The target is a glutamyl/glutaminyl-tRNA synthetase class Ib catalytic domain-containing protein from Thermoplasmata.

Target sequence, whose residues carry no prefix: MSSEEIKNTAWKFALQNAVQFNGRAQEKAVLGKVIAALKKKGINPRDIIPVVSQVVSEVNKLSVEEQRNLLEETAPELLQREKKTRDLTLPPLPNAEEGKVVTRFPPEPNGYLHIGHAKAAIIDYEYARMYNGRFILRFDDTNPERDKLEFYDAQREDLRWLGLEWDEEYNTSDNLSKHYRLA

Starting antibody Fv, numbered sequentially along its heavy (H:) and light (L:) chains: VH: EVQLVESGGGLVQPGGSLRLSCAASGFTVNNPDMHWVRQAPGKGLEWVASILPYTGQISYADSVKGRFTISADTSKNTAYLQMNSLRAEDTAVYYCARRGLRIVWIDGKLKVIEKFYWGQGTLVTVSS VL: DIQMTQSPSSLSASVGDRVTITCRASQSVGIFLAWYQQKPGKAPKLLIYSGTSLASGVPSRFSGSRSGTDFTLTISSLQPEDFATYYCQQSLSGPWTFGQGTKVEIK

Predicted structure:
Amino acid sequence: MSSEEIKNTAWKFALQNAVQFNGRAQEKAVLGKVIAALKKKGINPRDIIPVVSQVVSEVNKLSVEEQRNLLEETAPELLQREKKTRDLTLPPLPNAEEGKVVTRFPPEPNGYLHIGHAKAAIIDYEYARMYNGRFILRFDDTNPERDKLEFYDAQREDLRWLGLEWDEEYNTSDNLSKHYRLA
Amino acid sequence: EVQLVESGGGLVQPGGSLRLSCAASGFTVNNPDMHWVRQAPGKGLEWVASILPYTGQISYADSVKGRFTISADTSKNTAYLQMNSLRAEDTAVYYCARRGLRIVWIDGKLKVIEKFYWGQGTLVTVSS
Amino acid sequence: DIQMTQSPSSLSASVGDRVTITCRASQSVGIFLAWYQQKPGKAPKLLIYSGTSLASGVPSRFSGSRSGTDFTLTISSLQPEDFATYYCQQSLSGPWTFGQGTKVEIK
Repeated sequence: MSSEEIKNTAWKFALQNAVQFNGRAQEKAVLGKVIAALKKKGINPRDIIPVVSQVVSEVNKLSVEEQRNLLEETAPELLQREKKTRDLTLPPLPNAEEGKVVTRFPPEPNGYLHIGHAKAAIIDYEYARMYNGRFILRFDDTNPERDKLEFYDAQREDLRWLGLEWDEEYNTSDNLSKHYRLA
Repeated sequence: EVQLVESGGGLVQPGGSLRLSCAASGFTVNNPDMHWVRQAPGKGLEWVASILPYTGQISYADSVKGRFTISADTSKNTAYLQMNSLRAEDTAVYYCARRGLRIVWIDGKLKVIEKFYWGQGTLVTVSS
Repeated sequence: DIQMTQSPSSLSASVGDRVTITCRASQSVGIFLAWYQQKPGKAPKLLIYSGTSLASGVPSRFSGSRSGTDFTLTISSLQPEDFATYYCQQSLSGPWTFGQGTKVEIK
């Protein structure tokens, strides 16, 4: 039922927030995350609010040690990953404007991502975040002999594993039919 | 059917080395964490080491730090304990163990369901 | 580290007796306390998890209770197969820590 889905989503975000805030989950922050996570499933925010309030109340009865234990065991993917320290500070982009920077990561879906791809994706992502801009995933899939569906999903999973989120996703091939249909 | 199977025990001289393995099968694995617990003859249970592959955390008991190394191959669902510079006091049955944990919501209240899985143990004897 | 102080170290009892074993944590472990039974030459077997919950397949004569940091395992009517050593264990934080064990001997 939708109530179970709301509870499961609320549970993990409440634990995450509680660990972040020294044992006290902040209901409004948790609510925002749950609403955002369930937006695509058509679940009415009215149904989410009372469940989140109840879940936060229960989570806040636990010590931070109990909250961390439960988070580590049930949703370890939500632990803040300790990224390896990078000594690099990205330089500012010349002429960049707040809110107007758009970066794109254009992998070919003909293989798995490697470290060079990961590095490029991270840099593109960080510049978008630096200026409150947009980070776009664009599959460069104009070679049907090499492109395979399994690599689209594998590359999405790898990017998520790296902690990257993108604002838009599209394929270069989406425009290919326009070029061939010109009359 | 959940099973943990330890291997690699045996007789070794002080200062020697052994590598223990723990192969897990039958898990619907949500949590690949693995723990080693040992029991010296006639003694109680003593935690030895843990590896948490998702977070990268590794921890050791003070009695084994610097001598034992835990590792995991999550693709093989197997953990290892490399034991170097072995001492007589390391003589024990070595168990691997896992904890499965779920959160369920019953009548507006949180309930935690835990299961603990243990292997049958592998004997390590350190004597001259 | 969280210390688990278990008592008594051993006890003798007759079939049919009520047996009580206690375990005190040096700091709060919340609900994350388990009780194990171990027979010679065998791996530990889970009896009670989360302080009070009976594990699957464990006879109902076993029960667990909690009062703050004090935990109790009770066997309501001791049976011949209950001769074993019993351990408590906290699983709230790594390292896991165990009580020193209680050997239950049949009188």

All structures and binding effects described here, however believable, are computed and have not been measured.

## H:G108A

H:G108A adds a methyl group in CDR-H3. The starting design, which serves as the current lead, cannot be placed reliably on the target, so the glycine has no known partners. Is this variant a worse binder? Yes, it is predicted to bind worse and is dropped. Its placement is also uncertain, so contacts offer no explanation.

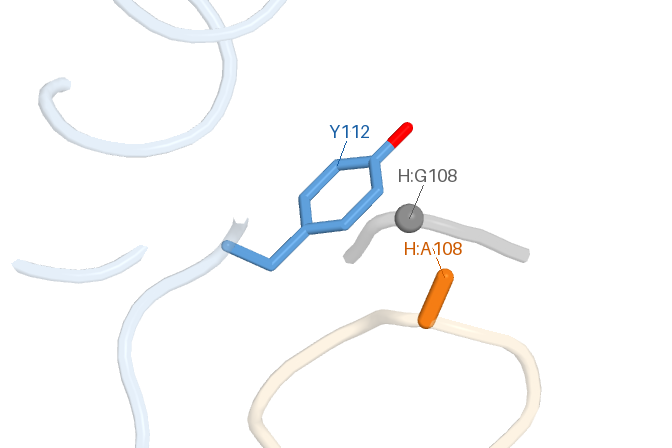
H:G108A near target Y112, with the old binder overlaid on the new pose; close-ups show old side chains in gray, new ones in orange and target residues in blue. Only one of the repeated predictions is pictured each time, with dashes for its possible hydrogen bonds; the text goes by what most predictions agree on, which may be fewer bonds.

## H:G100R

H:G100R gives another CDR-H3 glycine, also without known contacts, a long, positive side chain. Is the variant likely to gain or lose affinity? It is predicted to lose affinity, and the starting design stays. No dependable pose emerges to show why.

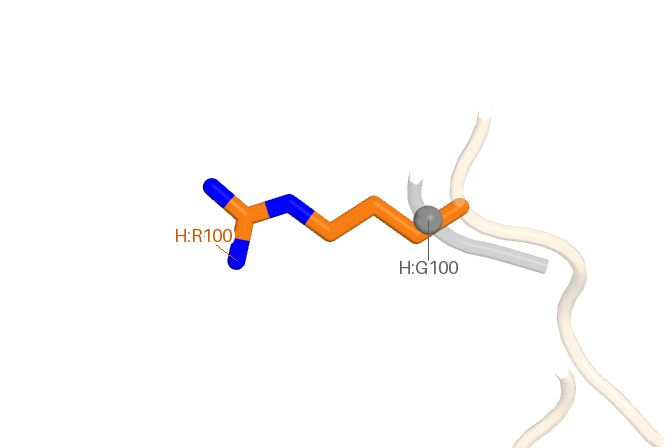
H:G100R, with the old binder overlaid on the new pose and no target residue near enough to draw.

## H:N31L and H:L101K

H:N31L makes a CDR-H1 position hydrophobic, while H:L101K adds a charge to CDR-H3. Neither original residue has an established partner. Does this variant bind less well than the current lead? Yes, less well in the prediction, so neither replacement is kept. The binding mode remains unresolved, and their effects cannot be separated.

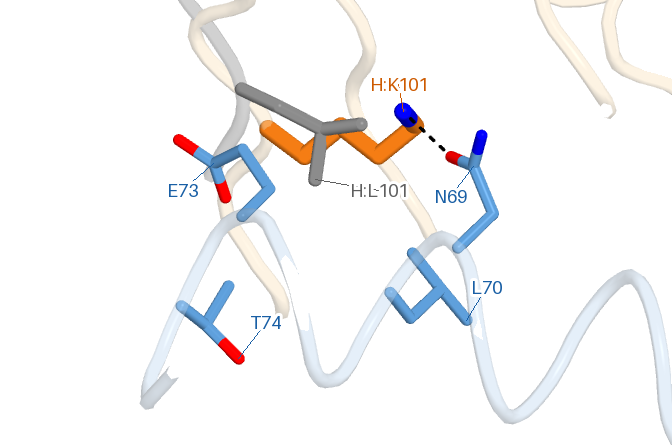
H:L101K with target N69, L70, E73 and T74.

## H:G108D

Imagine a variant that differs from the current lead only by H:G108D, an acid in place of the glycine with no known contacts. How would its affinity compare? Its predicted affinity is higher, and it becomes the current lead.

The antibody now takes a well-defined pose, with H:D108 forming a salt bridge to K7 and resting against Q54. Since alanine did not help here, the benefit probably comes from the carboxylate pairing with the lysine.

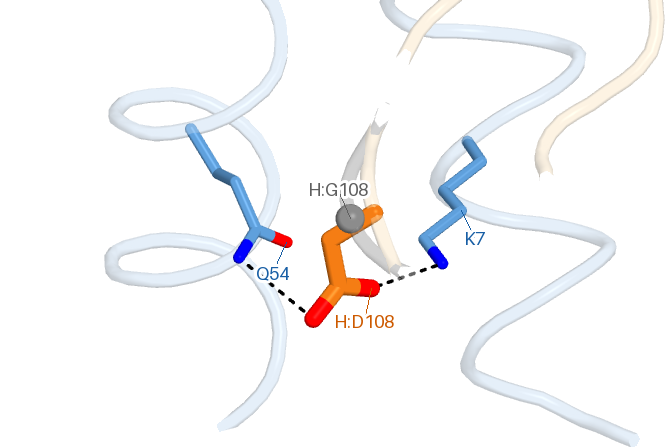
H:G108D with target K7 and Q54.

## H:I103R and L:I31N

H:I103R replaces a CDR-H3 isoleucine that lies against W11, L70 and T74. L:I31N replaces one in CDR-L1 whose backbone hydrogen-bonds to E66. Is this a worse binder than the current lead? Yes, it is predicted to bind far worse and is discarded.

The defined pose disappears. Forcing a charge onto a largely hydrophobic patch is a plausible cause, though the light-chain replacement may contribute.

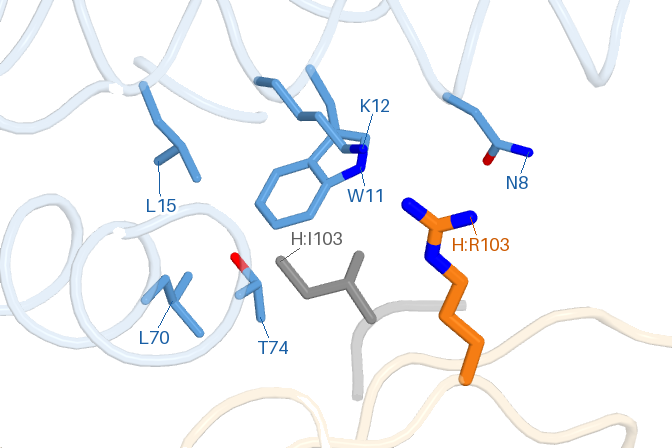
H:I103R overlaid on the earlier design's pose, with target N8, W11, K12, L15, L70 and T74.

## H:R99F and H:L101W

H:R99F and H:L101W put two aromatic side chains into CDR-H3. The arginine hydrogen-bonds to N69 and forms a salt bridge with E73, while the leucine touches L70 and E73. Is affinity likely to rise or fall? It is predicted to fall sharply, and the current lead stands.

The variant has no reliable placement. Phenylalanine cannot reproduce arginine's polar bonds, and tryptophan may be too bulky for the leucine's space; either or both could be responsible.

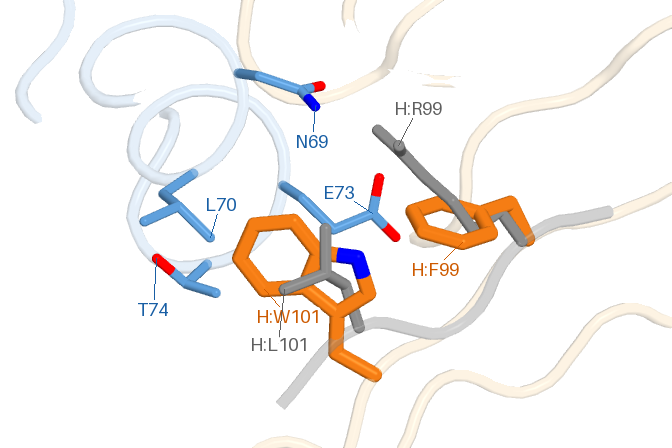
H:L101W and H:R99F overlaid on the earlier design's pose, with target N69, L70, E73 and T74.

## H:Y54M and H:L110F

H:Y54M removes a CDR-H2 ring that rests on P76. H:L110F adds a ring at a CDR-H3 position whose backbone hydrogen-bonds to E58. Does the variant bind less well than the current lead? Yes, predicted binding is much weaker, and the pair is set aside.

The pose again becomes uncertain. A rigid phenylalanine might fit poorly beside E58, but this variant alone cannot tell the two replacements apart.

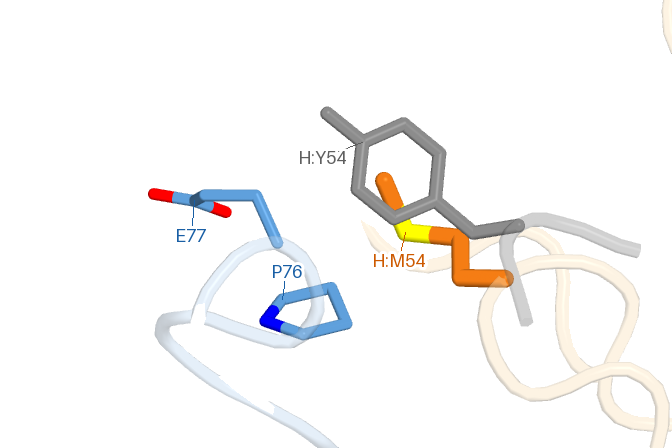
H:Y54M overlaid on the earlier design's pose, with target P76 and E77.

## H:T55I and H:L110M

Suppose the current lead receives H:T55I, at a CDR-H2 threonine that grazes L79, and H:L110M, at the leucine whose backbone bonds to E58. How would affinity compare? It is computed to be higher, and both replacements are carried forward.

H:M110 keeps the backbone bond and nestles against E58 and L62, while neighboring H:K109 gains a salt bridge to E58. H:I55 only brushes E72 and L79. The contacts suggest that flexible methionine suits this surface, although neither replacement is tested alone.

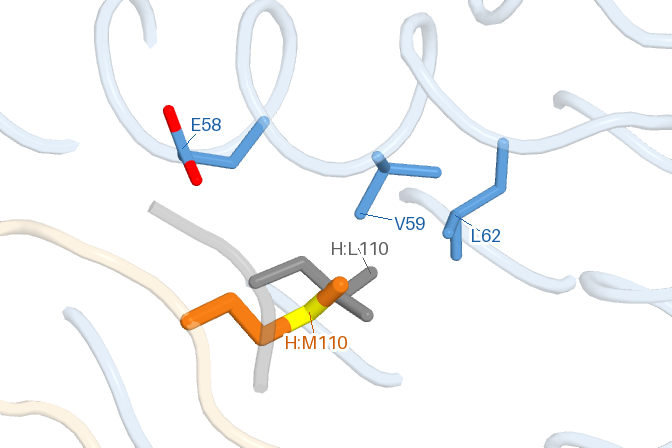
H:L110M with target E58, V59 and L62, the old binder overlaid on the new pose.

## H:Q57R

H:Q57R puts a positive charge on a CDR-H2 position that has no lasting contact with the target. Is the result a worse binder? No, it is predicted to bind better and takes over as the current lead.

H:R57 forms a salt bridge with E72, and the pose shifts. Arginine's reach and charge probably suit this acidic stretch of helix, though the repositioning may also matter.

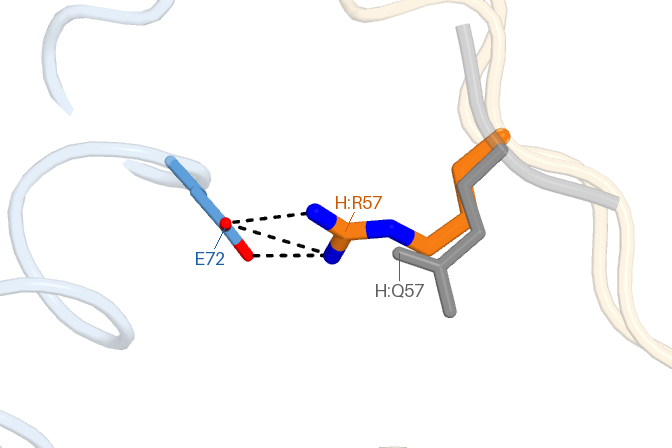
H:Q57R with target E72, the old binder overlaid on the new pose.

## H:P32K and H:F116A

H:P32K in CDR-H1 and H:F116A in CDR-H3 both replace residues that make no consistent target contact. Should this variant gain or lose affinity? It is expected to gain, and it becomes the current lead with both replacements.

H:K32 hydrogen-bonds to the backbone of E73, while H:A116 still has no steady partner. Elsewhere, H:L52 meets E72 and H:Y54 meets E77, as H:L101 and H:I103 leave L70. The lysine's bond is an attractive explanation, but removing the proline or the phenylalanine could also reshape the loops.

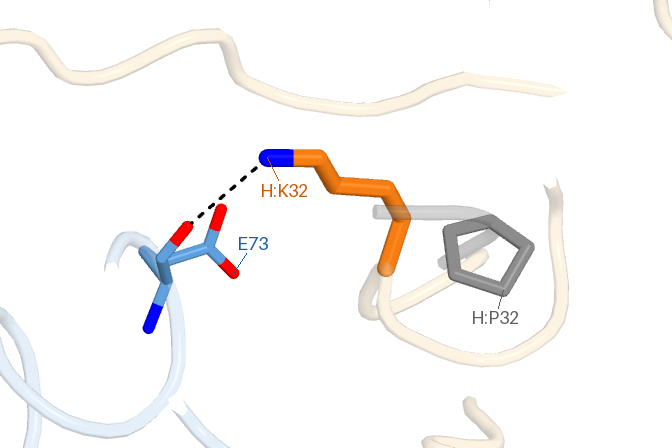
H:P32K with target E73.

## H:Y54H and L:F32L

H:Y54H shrinks the ring lying against P76 and E77. L:F32L removes the CDR-L1 ring that covers E66, N69 and L70. Does the variant bind less well than the current lead? No, about as well in the prediction, and the current lead is retained.

H:H54 hydrogen-bonds to the backbone of P76, and L:L32 touches only N69. H:N31 reaches P76, H:L101 reaches N69 and L70, and H:D33 no longer sits near the like-charged E73, but L:S91 loses its backbone bond to N69. These gains and losses may roughly cancel.

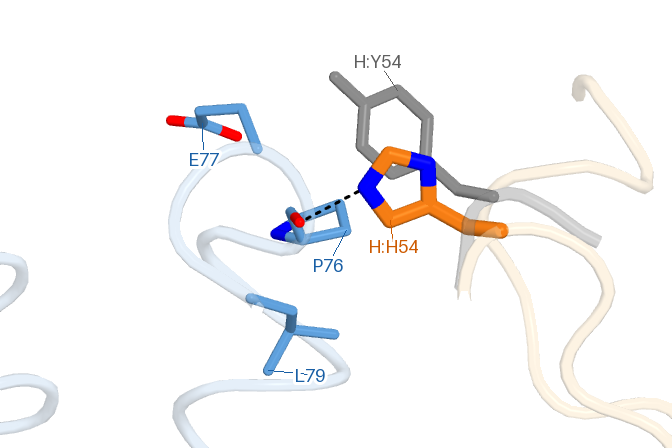
H:Y54H with target P76, E77 and L79.

## H:I55R and H:V112L

Picture the current lead with H:I55R, at the isoleucine now resting on L79, and H:V112L, at a CDR-H3 valine resting on L70. How would affinity compare? Predicted affinity is lower, so neither is adopted.

H:R55 keeps the L79 contact and adds a salt bridge to E72, but H:L112 only skims L70. H:W105 and H:M110 gain contact with W11 while losing their packing against E58 and L62, respectively. Disturbed CDR-H3 packing may outweigh the new bridge, whose partner already pairs with H:R57 in the current lead.

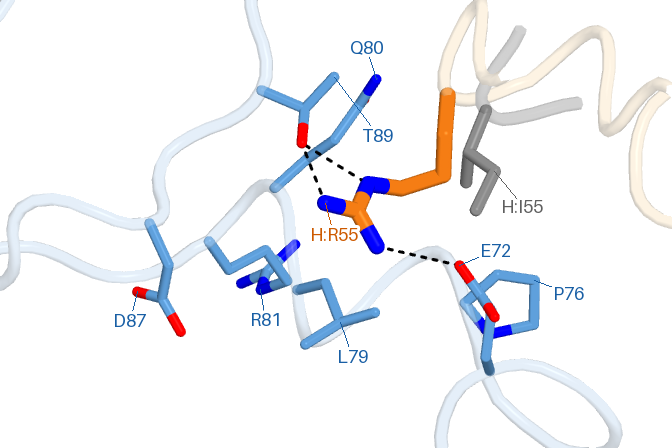
H:I55R with target E72, P76, L79, Q80, R81, D87 and T89.

## H:R99E

H:R99E reverses the charge of the arginine that hydrogen-bonds to N69 and both lies against and pairs with E73. Is this a worse binder than the current lead? Yes, it is predicted to be far worse and is rejected.

No trustworthy pose remains. Glutamate would forfeit the salt bridge and probably repel E73. This single replacement shows that the position matters, consistent with the earlier loss in the variant containing H:R99F.

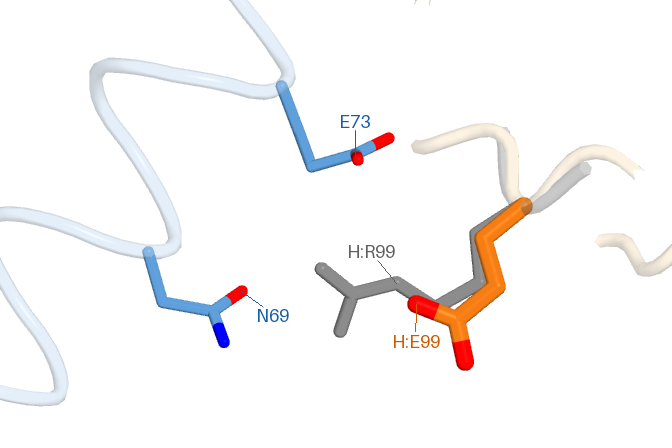
H:R99E overlaid on the earlier design's pose, with target N69 and E73.

## H:Y54M

H:Y54M now appears alone, replacing the tyrosine against P76 and E77. Is affinity likely to be gained or lost? Neither: predicted affinity roughly holds, and the current lead keeps its tyrosine.

H:M54 preserves both contacts, touches Q80 and bonds to it through its own backbone. A ring seems unnecessary here. That casts suspicion on H:L110F in the earlier pairing, although the surrounding design has changed since then.

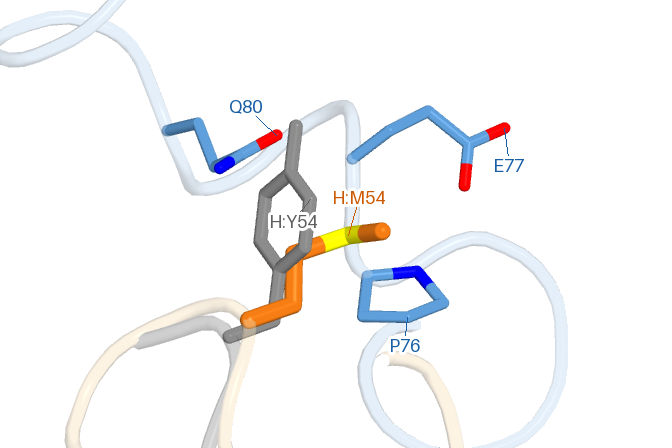
H:Y54M with target P76, E77 and Q80.

## L:F32L and L:L92Y

L:F32L replaces the ring over E66, N69 and L70. L:L92Y enlarges a CDR-L3 leucine that lies against E65 and E66 and bonds to N69 through its backbone. Does this variant bind less well? Yes, far less well according to the prediction, and it is not kept.

L:Y92 touches and hydrogen-bonds to E65 but gives up E66 and the N69 bond, while L:L32 loses L70. H:M110 gains V59, and H:L52 leaves E72. Because L:F32L was tolerated alongside H:Y54H, the bulky tyrosine is the likelier cause, though the combination may matter.

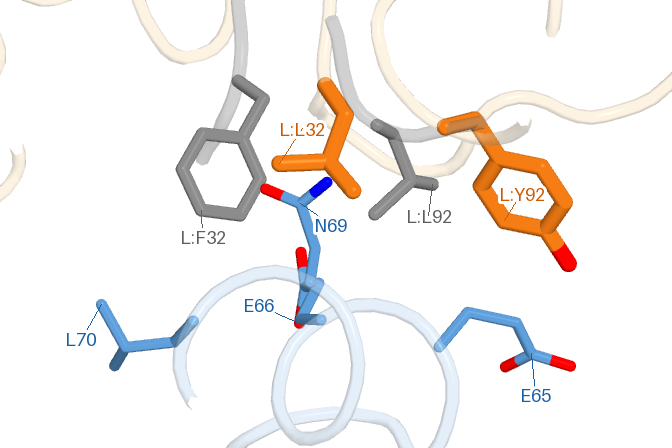
L:L92Y and L:F32L with target E65, E66, N69 and L70.

## H:D33E

Consider a variant differing only by H:D33E, which lengthens a CDR-H1 acid sitting near the like-charged E72 and E73. How would its affinity compare? Predicted affinity is roughly unchanged, and the current lead stays. H:E33 remains close to both glutamates, so any repulsion presumably persists.

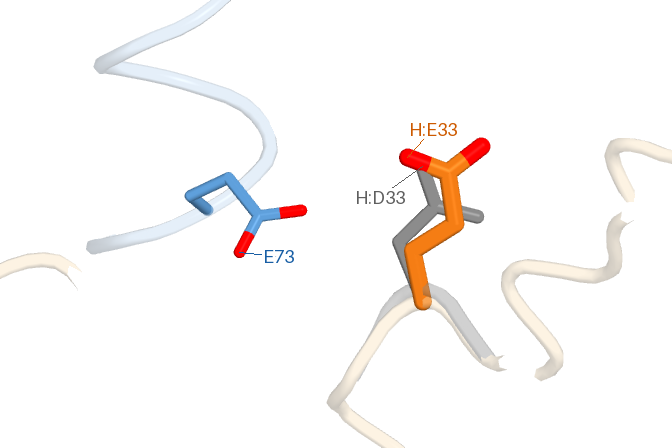
H:D33E with target E73.

## What the target favors

The best design overall carries H:P32K, H:T55I, H:Q57R, H:G108D, H:L110M and H:F116A. It has a confidently modelled interface and is predicted to bind far better than the starting antibody.

Its sequence: VH: EVQLVESGGGLVQPGGSLRLSCAASGFTVNNKDMHWVRQAPGKGLEWVASILPYIGRISYADSVKGRFTISADTSKNTAYLQMNSLRAEDTAVYYCARRGLRIVWIDDKMKVIEKAYWGQGTLVTVSS VL: DIQMTQSPSSLSASVGDRVTITCRASQSVGIFLAWYQQKPGKAPKLLIYSGTSLASGVPSRFSGSRSGTDFTLTISSLQPEDFATYYCQQSLSGPWTFGQGTKVEIK

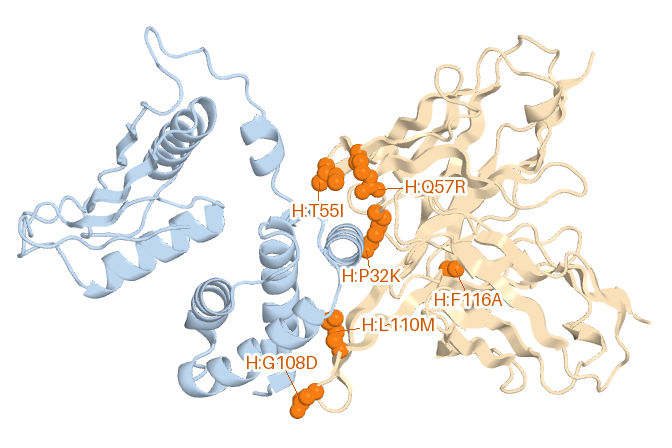
The whole final complex, with the target in pale blue, the binder in pale orange and side chains that differ from the start as orange spheres.

The predictions favor charges matched to specific partners: arginine at H:99 for N69 and E73, arginine at H:57 for E72, and aspartate at H:108 for K7. Single replacements support all three. Lysine at H:32, bonding to the backbone of E73, also appears suitable but is not tested alone.

Around these, the modelled interface relies on hydrophobic side chains: H:I103 on W11, H:W105 on K7, V55 and E58, H:M110 on E58 and L62, and H:V112 on L70. L:F32 and L:L92 cover the region from E65 to L70, with backbone bonds from L:I31 to E66 and from L:S91 and L:L92 to N69. H:54 seems more permissive, accepting methionine and, in a paired variant, histidine.

The predictions most clearly disfavor an acid at H:99. Paired replacements also suggest avoiding a charge at H:103 and large aromatic residues at H:99, H:101, H:110 and L:92. A new salt bridge or hydrogen bond does not guarantee better predicted binding when existing contacts are lost along with it.